# Tuning a minibinder against pdtaR

The target is the putative transcriptional regulatory protein pdtaR from Pseudomonadota, possibly a single domain of it.

Target sequence: MTSANDAAGSPRRILIIEDEVLIGVLLEDMLMDLGYQVVDTVARIEDAAARVATSDFDAAVLDLNLNGQSSLPVADILISRNVPLIFVTGYGAQGLPARYQTVPVLQKPFRQEDLERHLKAVFAGA

Starting 64-residue minibinder: MSPEEFKRWIRSIFGGMSRDRLREVGVRVILNAKSPEHALELIDIMFPPPDVEEEYLRVLRAMQ

A model of the two together, with the target as the first chain:
């Protein structure tokens, strides 16, 4: 079983939460090349809060800043539902509350191998 | 990251794509743009501008 597939051999389903169109498309391209299914890309925090209430995805890639707003409320929903997540940031992760210290952080600019490494880590116990 | 660092990063990724892959990506960019003006801005980030001097010389030769 690869990290891109669950025990049944189906692609792991990834939700992208990213307000920058080019980064969202880049993430989609990298994830599909790695064998994941991208179920949605959501750009606004209110849409993200609604979208994470569903159970049709296995992990999320979440930008820390959505149109100048903190995405941490969305992260808290994901954590409460035991859904693995990866943060994406352009400014680093300094100042994050301690409850997020085990969440992998993908620093912009990132490479596909960095994304793959974090995805392998979040699915290692699955 | 600075706007110039962002452009270099984006261009390094998209510039390495096959034509077919780039067409698929381009459709997704256009479909997610907020407006035609936003779509043009995104395209300008993705691709370096054409060589203006070379384009000018091509036009001049075509007028002969």
């Amino acid at each position: 079983m690869t990290s891109a597939n669950d025990a049944a051999g189906s692609p792991r389903r990834i939700l992208i939460i990213e307000d920058e169109v080019l980064i969202g498309v880049l993430l989609e391209d990298m994830l599909m090349d790695l064998g994941y299914q991208v179920v949605d890309t959501v750009a606004r925090i209110e849409d993200a809060a609604a979208r994470v209430a569903t159970s049709d995805f296995d992990a999320a890639v979440l930008d820390l800043n959505l149109n100048g707003q903190s995405s941490l409320p969305v992260a808290d929903i994901l954590i409460s539902r035991n859904v693995p997540l990866i943060f994406v940031t352009g400014y680093g992760a300094q100042g994050l509350p301690a409850r997020y210290q085990t969440v992998p952080v993908l620093q912009k600019p990132f490479r596909q191998e960095d994304l793959e490494r974090h995805l392998k880590a979040v699915f290692a116990g699955a | 990251m600075s706007p110039e660092e962002f452009k270099r990063w984006i261009r390094s990724i998209f510039g390495g794509m096959s034509r077919d892959r780039l067409r698929e990506v381009g459709v997704r960019v256009i479909l997610n743009a907020k407006s035609p003006e936003h779509a043009l801005e995104l395209i300008d980030i993705m691709f370096p501008p054409p060589d203006v001097e070379e384009e000018y010389l091509r036009v001049l030769r075509a007028m002969q």

All structures here are computed, and every verdict on binding is a prediction drawn from them, not a measurement.

The starting design sits against a target helix running from V21 to D33. Binder F6 and I10 (helix 1), V29 (helix 2), and L42, I45 and M46 (helix 3) surround target L22. Binder W9 lies between target I23 and L26 and the K108–F110 loop, hydrogen-bonding to the F110 backbone, and binder M1 rests on the same loop. Binder R21 and R28 form salt bridges with target D29 and E28, respectively. Each design below is built on the best so far, called the parent.

## 1. L42→F

Checked in silico, L42→F looks like a large downgrade in binding. Both side chains reach from helix 3 to target V21 and L22, so the contacts alone do not explain the loss. The rigid ring may fit this space poorly. The parent stays.

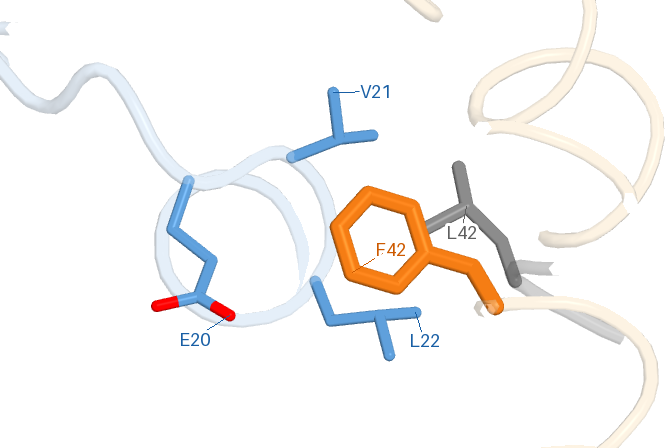
L42→F beside target E20, V21 and L22, with the old side chain gray, the new one orange and target residues blue. In every panel, a dashed line is a polar contact in that particular model; the discussion ignores those that don't recur across predictions.

## 2. W9→Y/I10→V/I45→M

With W9→Y/I10→V/I45→M applied, predicted binding is sharply reduced. In the parent, W9 holds the target loop while I10 and I45 flank target L22. The variant has no reliable modeled placement, so its contacts are unknown and no single change can be blamed. None is kept.

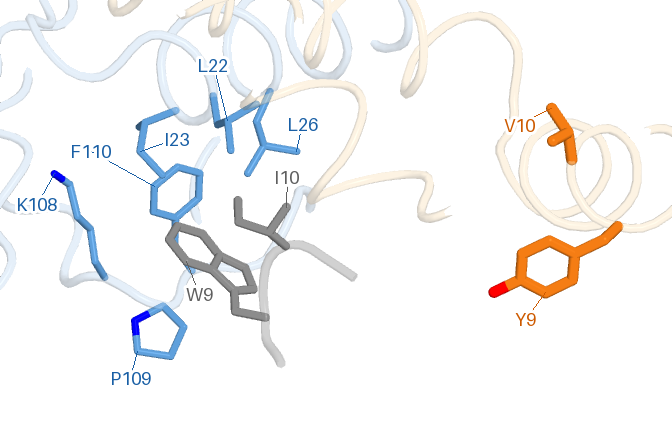
W9→Y and I10→V laid onto the parent's pose, near target L22, I23, L26 and K108–F110.

## 3. I45→N

The I45→N variant is a drop, expected to bind worse. Isoleucine on helix 3 sits against target L22, which asparagine only grazes. A polar amide is probably a poor substitute for hydrocarbon next to this leucine.

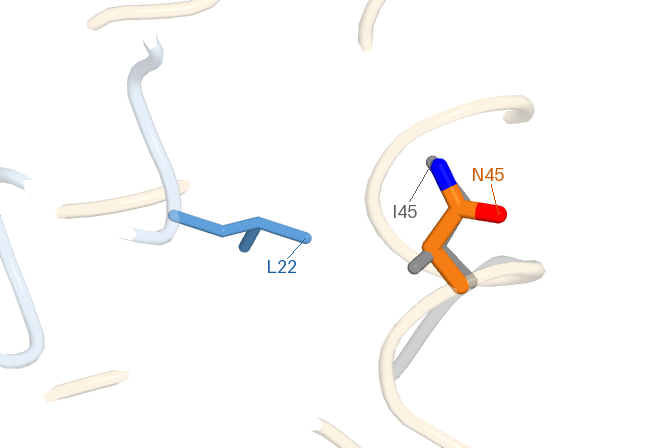
I45→N next to target L22.

## 4. W9→H/R28→K/L42→I

W9→H/R28→K/L42→I appears to impair predicted binding severely, and the parent stands. Binder H9 loses the loop contacts and hydrogen bond, only brushing target L26 and D29. Binder K28 keeps the bridge to target E28, while I42 retains target L22 but loses V21.

The whole binder shifts. Its I13 and F14 gain contacts on the target helix, but M1 leaves the loop and R21 loses its salt bridge. Releasing the loop plausibly contributes, though the changes are not separated.

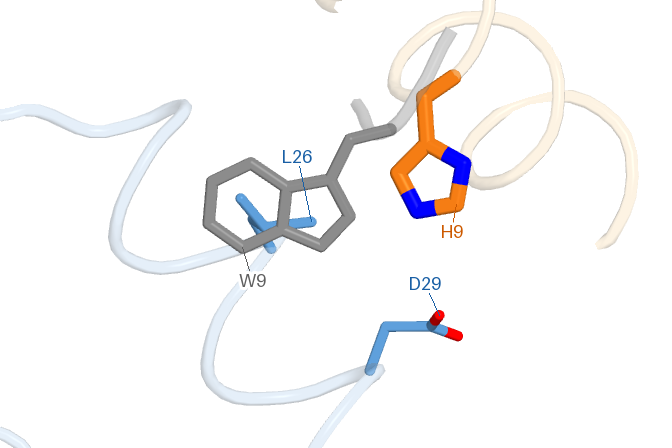
W9→H near target L26 and D29, with the old binder laid onto the new pose.

## 5. F6→W/R21→H/H38→M

In silico, F6→W/R21→H/H38→M looks like a major downgrade and is discarded. Binder W6 keeps target L22 and I23 but loses E20. Binder H21 meets target D29 with a hydrogen bond in place of a salt bridge, and M38 gives up a faint touch on target V21.

Binder M1 and I10 gain contacts, but W9 loses its hydrogen bond, and binder V25 and N32 lose packing against the target helix. These scattered losses suggest a less snug fit overall.

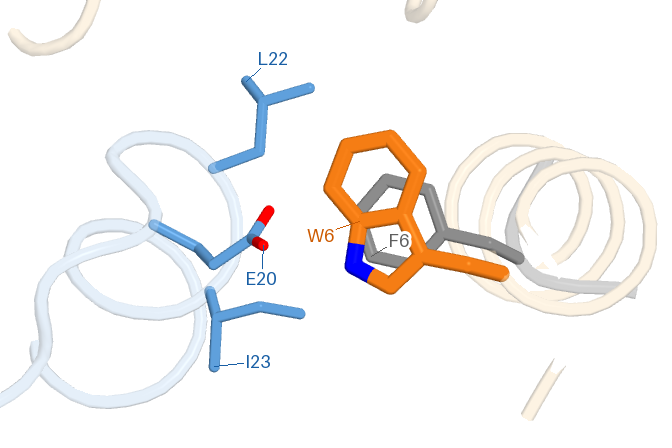
F6→W beside target E20, L22 and I23.

## 6. F14→V/R21→K/N32→R

With F14→V/R21→K/N32→R applied, binding is predicted to be enhanced. On helix 2, binder K21 bridges to both target D29 and D33. Binder R32 keeps target V21 and adds V25 and a salt bridge to E28. On helix 1, V14 loses a marginal contact with target L22.

Extra pairing with the target's acidic residues may outweigh two apparent costs: binder W9 leaves target L26, and binder E24 approaches the like-charged target D29. Credit belongs to the set, and all three changes enter the new parent.

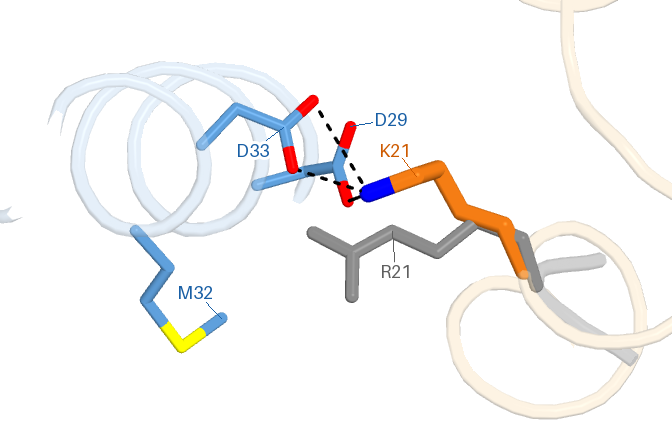
R21→K near target D29, M32 and D33.

## 7. K21→R

The K21→R variant shows no real gain or loss in predicted binding. The restored arginine also bridges to target D29 and D33, while binder R28 picks up target M32 and binder E24 no longer crowds D29. Either positive side chain seems to serve, so lysine alone is unlikely to explain the previous gain. The parent keeps K21.

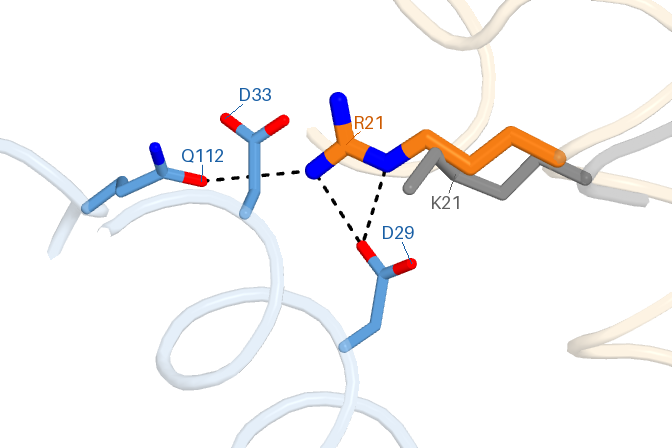
K21→R near target D29, D33 and Q112.

## 8. F6→V/W9→Y/I10→L

F6→V/W9→Y/I10→L appears to weaken modeled binding greatly. Binder V6 loses target L22 and I23 and scarcely reaches E20. Binder Y9 keeps the backbone hydrogen bond but packs only against target P109, and L10 trades target L26 for I23. Helix 2 gains some contacts and loses others, and binder L42 leaves target L22.

The smaller side chains at 6 and 9 probably cover too little hydrophobic surface, even with the hydrogen bond intact. The parent is unchanged.

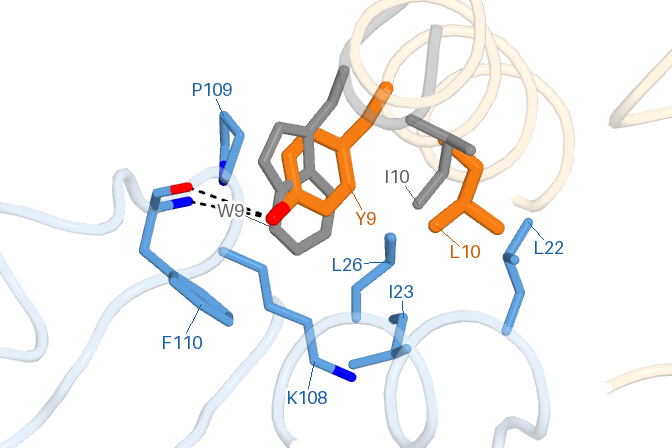
W9→Y and I10→L among target L22, I23, L26 and K108–F110.

## 9. E53→R

Checked computationally, E53→R looks like a binding upgrade and joins the parent. Neither side chain at this helix 4 position makes steady contact with the target, so direct contacts do not explain the gain. Reversing the charge may suit the acidic target face at long range, or may help the binder's own fold.

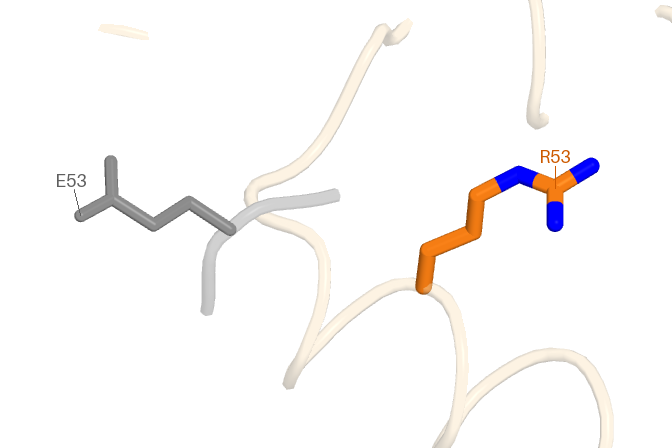
E53→R with the old binder laid onto the new pose and no target residue close enough to draw.

## 10. M63→R

With M63→R applied, binding is expected to be roughly maintained. This helix 4 position has no lasting target contact before or after. Added positive charge apparently does not help everywhere, and the parent keeps M63.

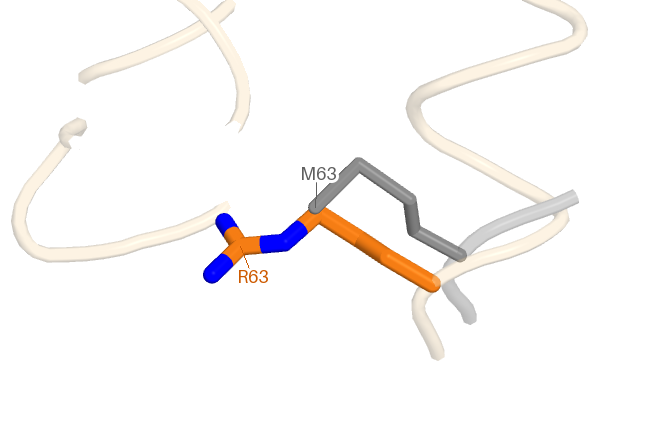
M63→R, with no target residue close enough to draw.

## 11. F6→L/V29→R/R32→Y

The F6→L/V29→R/R32→Y variant is dropped, with far worse predicted binding. In the parent, F6 and V29 enclose target L22, and R32 pairs with target E28. No trustworthy pose emerges for the variant. Placing a long, charged side chain against target L22 and V25 is one plausible problem, but the other changes may contribute.

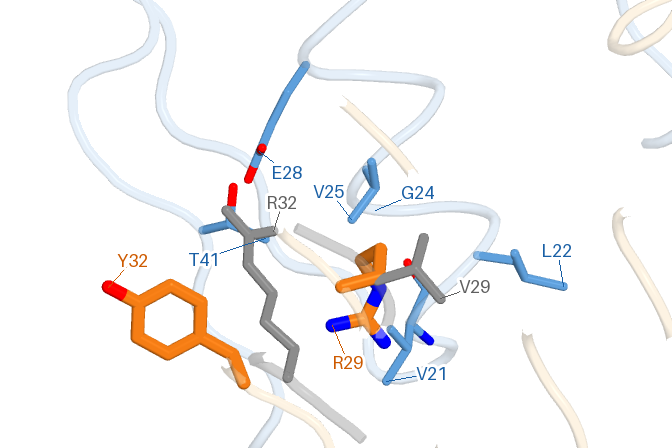
V29→R and R32→Y laid onto the parent's pose, near target V21, L22, V25 and E28.

## 12. W9→H

W9→H appears to impair binding in the model, so W9 stays. Histidine still touches target P109 and F110 but loses I23, K108 and the backbone hydrogen bond. Binder V25 also parts from target D29. This single change suggests that tryptophan's larger ring matters, spanning helix and loop while positioning its NH toward the backbone.

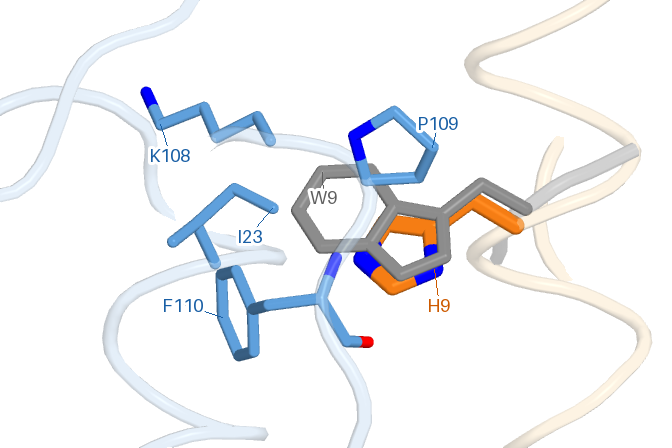
W9→H between target I23 and K108–F110.

## 13. I45→E

Evaluated in silico, I45→E looks like a downgrade and is set aside. Glutamate still lies against target L22. Binder M1 gains a backbone hydrogen bond to target G90, while binder F6 loses target E20. As with asparagine, a polar group seems ill suited here: shielding a carboxylate from water is costly even when contact persists.

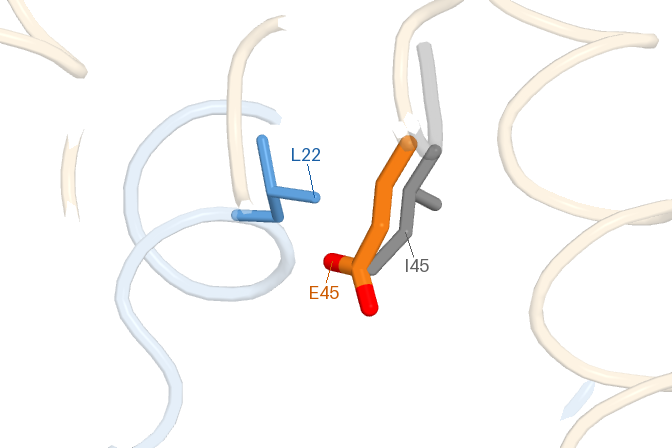
I45→E next to target L22.

## 14. G16→A

With G16→A applied, predicted binding holds about level. Neither residue engages the target from this spot in helix 1. Alanine generally favors helices more than glycine does, but no benefit shows, and G16 remains.

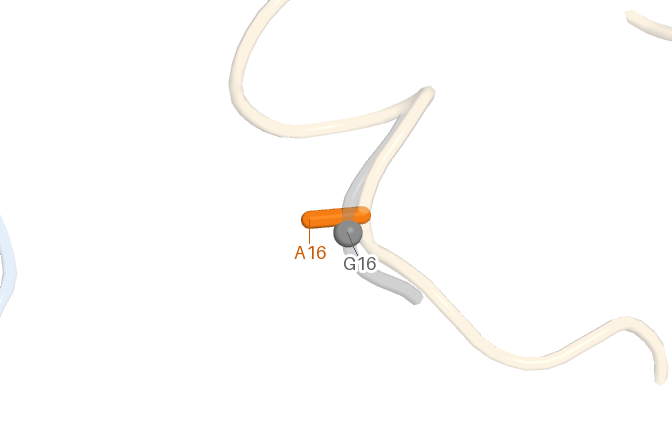
G16→A, with no target residue near enough to show.

## 15. V29→L/I45→Y/F47→P

The V29→L/I45→Y/F47→P variant is a drop, computed to bind worse. Binder L29 adds target V21 to its contacts with L22 and V25, and Y45 stays against target L22. Binder loop position 47 remains off the interface. Binder H38 gains target V21, but R32 loses target V21 and V25, and F6 loses target E20. The bulkier side chains may displace their neighbors, or proline may distort the loop.

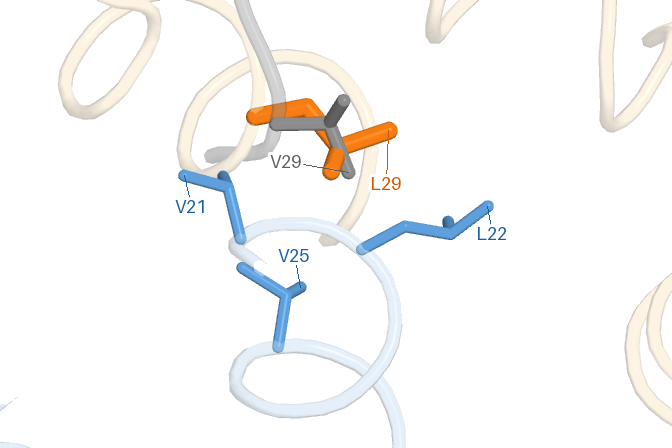
V29→L against target V21, L22 and V25.

## 16. M1→A/W9→M/R32→N

M1→A/W9→M/R32→N appears to cut predicted binding steeply and is not kept. Binder A1 only skims the target loops, and M9 retains just target P109, without the hydrogen bond. Binder N32 loses the bridge to target E28 and most of its packing. Binder I13 and V25 lose contacts too. Both the loop and helix sites loosen, so the cause cannot be assigned from this design alone.

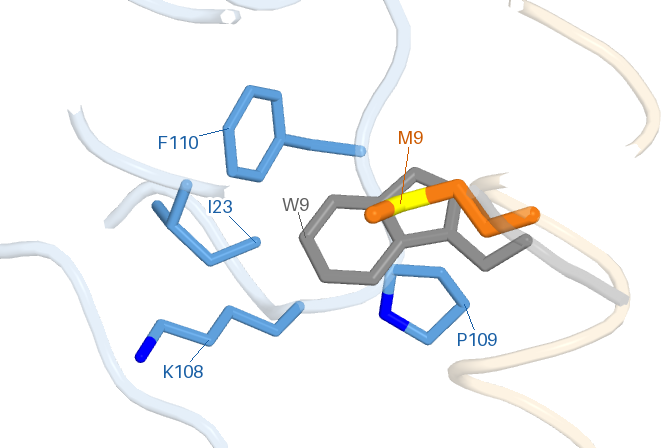
W9→M between target I23 and K108–F110.

## 17. R32→N

Checked alone in silico, R32→N looks like a wash. Asparagine gives up target V25 and E28 and just grazes V21. Perhaps in compensation, binder H38 settles against target V21 and binder E24 no longer sits close to target D29. The large loss in design 16 therefore more likely involves the changes at 1 and 9. The parent keeps R32.

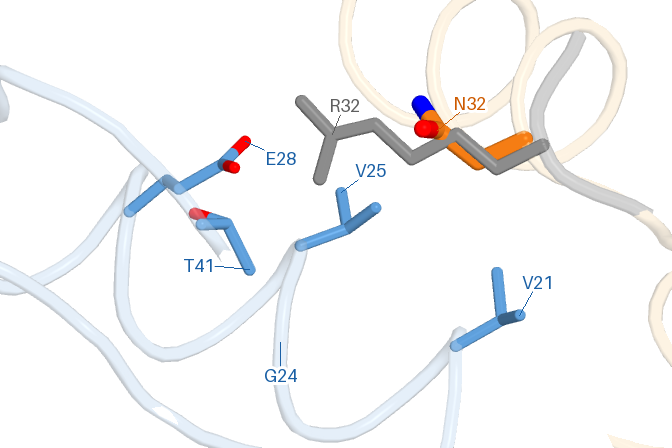
R32→N near target V21, G24, V25, E28 and T41.

## The final design

The best design is design 9, carrying F14→V/R21→K/N32→R/E53→R. It is predicted to bind far better than the start, with a confidently modeled interface.

Final sequence: MSPEEFKRWIRSIVGGMSRDKLREVGVRVILRAKSPEHALELIDIMFPPPDVREEYLRVLRAMQ

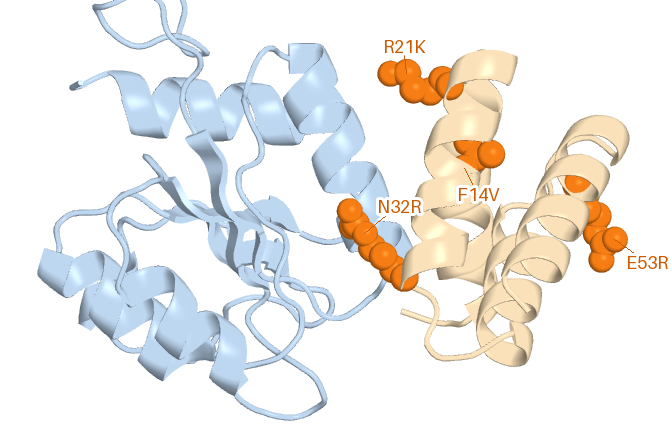
The final complex, with the target pale blue, the binder pale orange and side chains that differ from the start as orange spheres.

## What this target wants

The predictions favor a close-fitting hydrophobic cup around target L22, formed by binder F6, I10, V29, L42, I45 and M46. They disfavor asparagine or glutamate at 45 and phenylalanine at 42. Replacements at 6, 10 and 29 also fare poorly, though only tested alongside other changes.

At binder position 9 they favor tryptophan, which joins target I23 to the K108–F110 loop and hydrogen-bonds to its backbone, with binder M1 alongside. Every design that replaces it has weaker predicted binding.

Facing target E28, D29 and D33, the favored design places positive side chains at 21, 28 and 32. This edge seems more tolerant, since lysine or arginine serves at 21 and R32 can revert with little effect. Away from the interface, the predictions prefer arginine to glutamate at 53, for reasons the contacts do not reveal.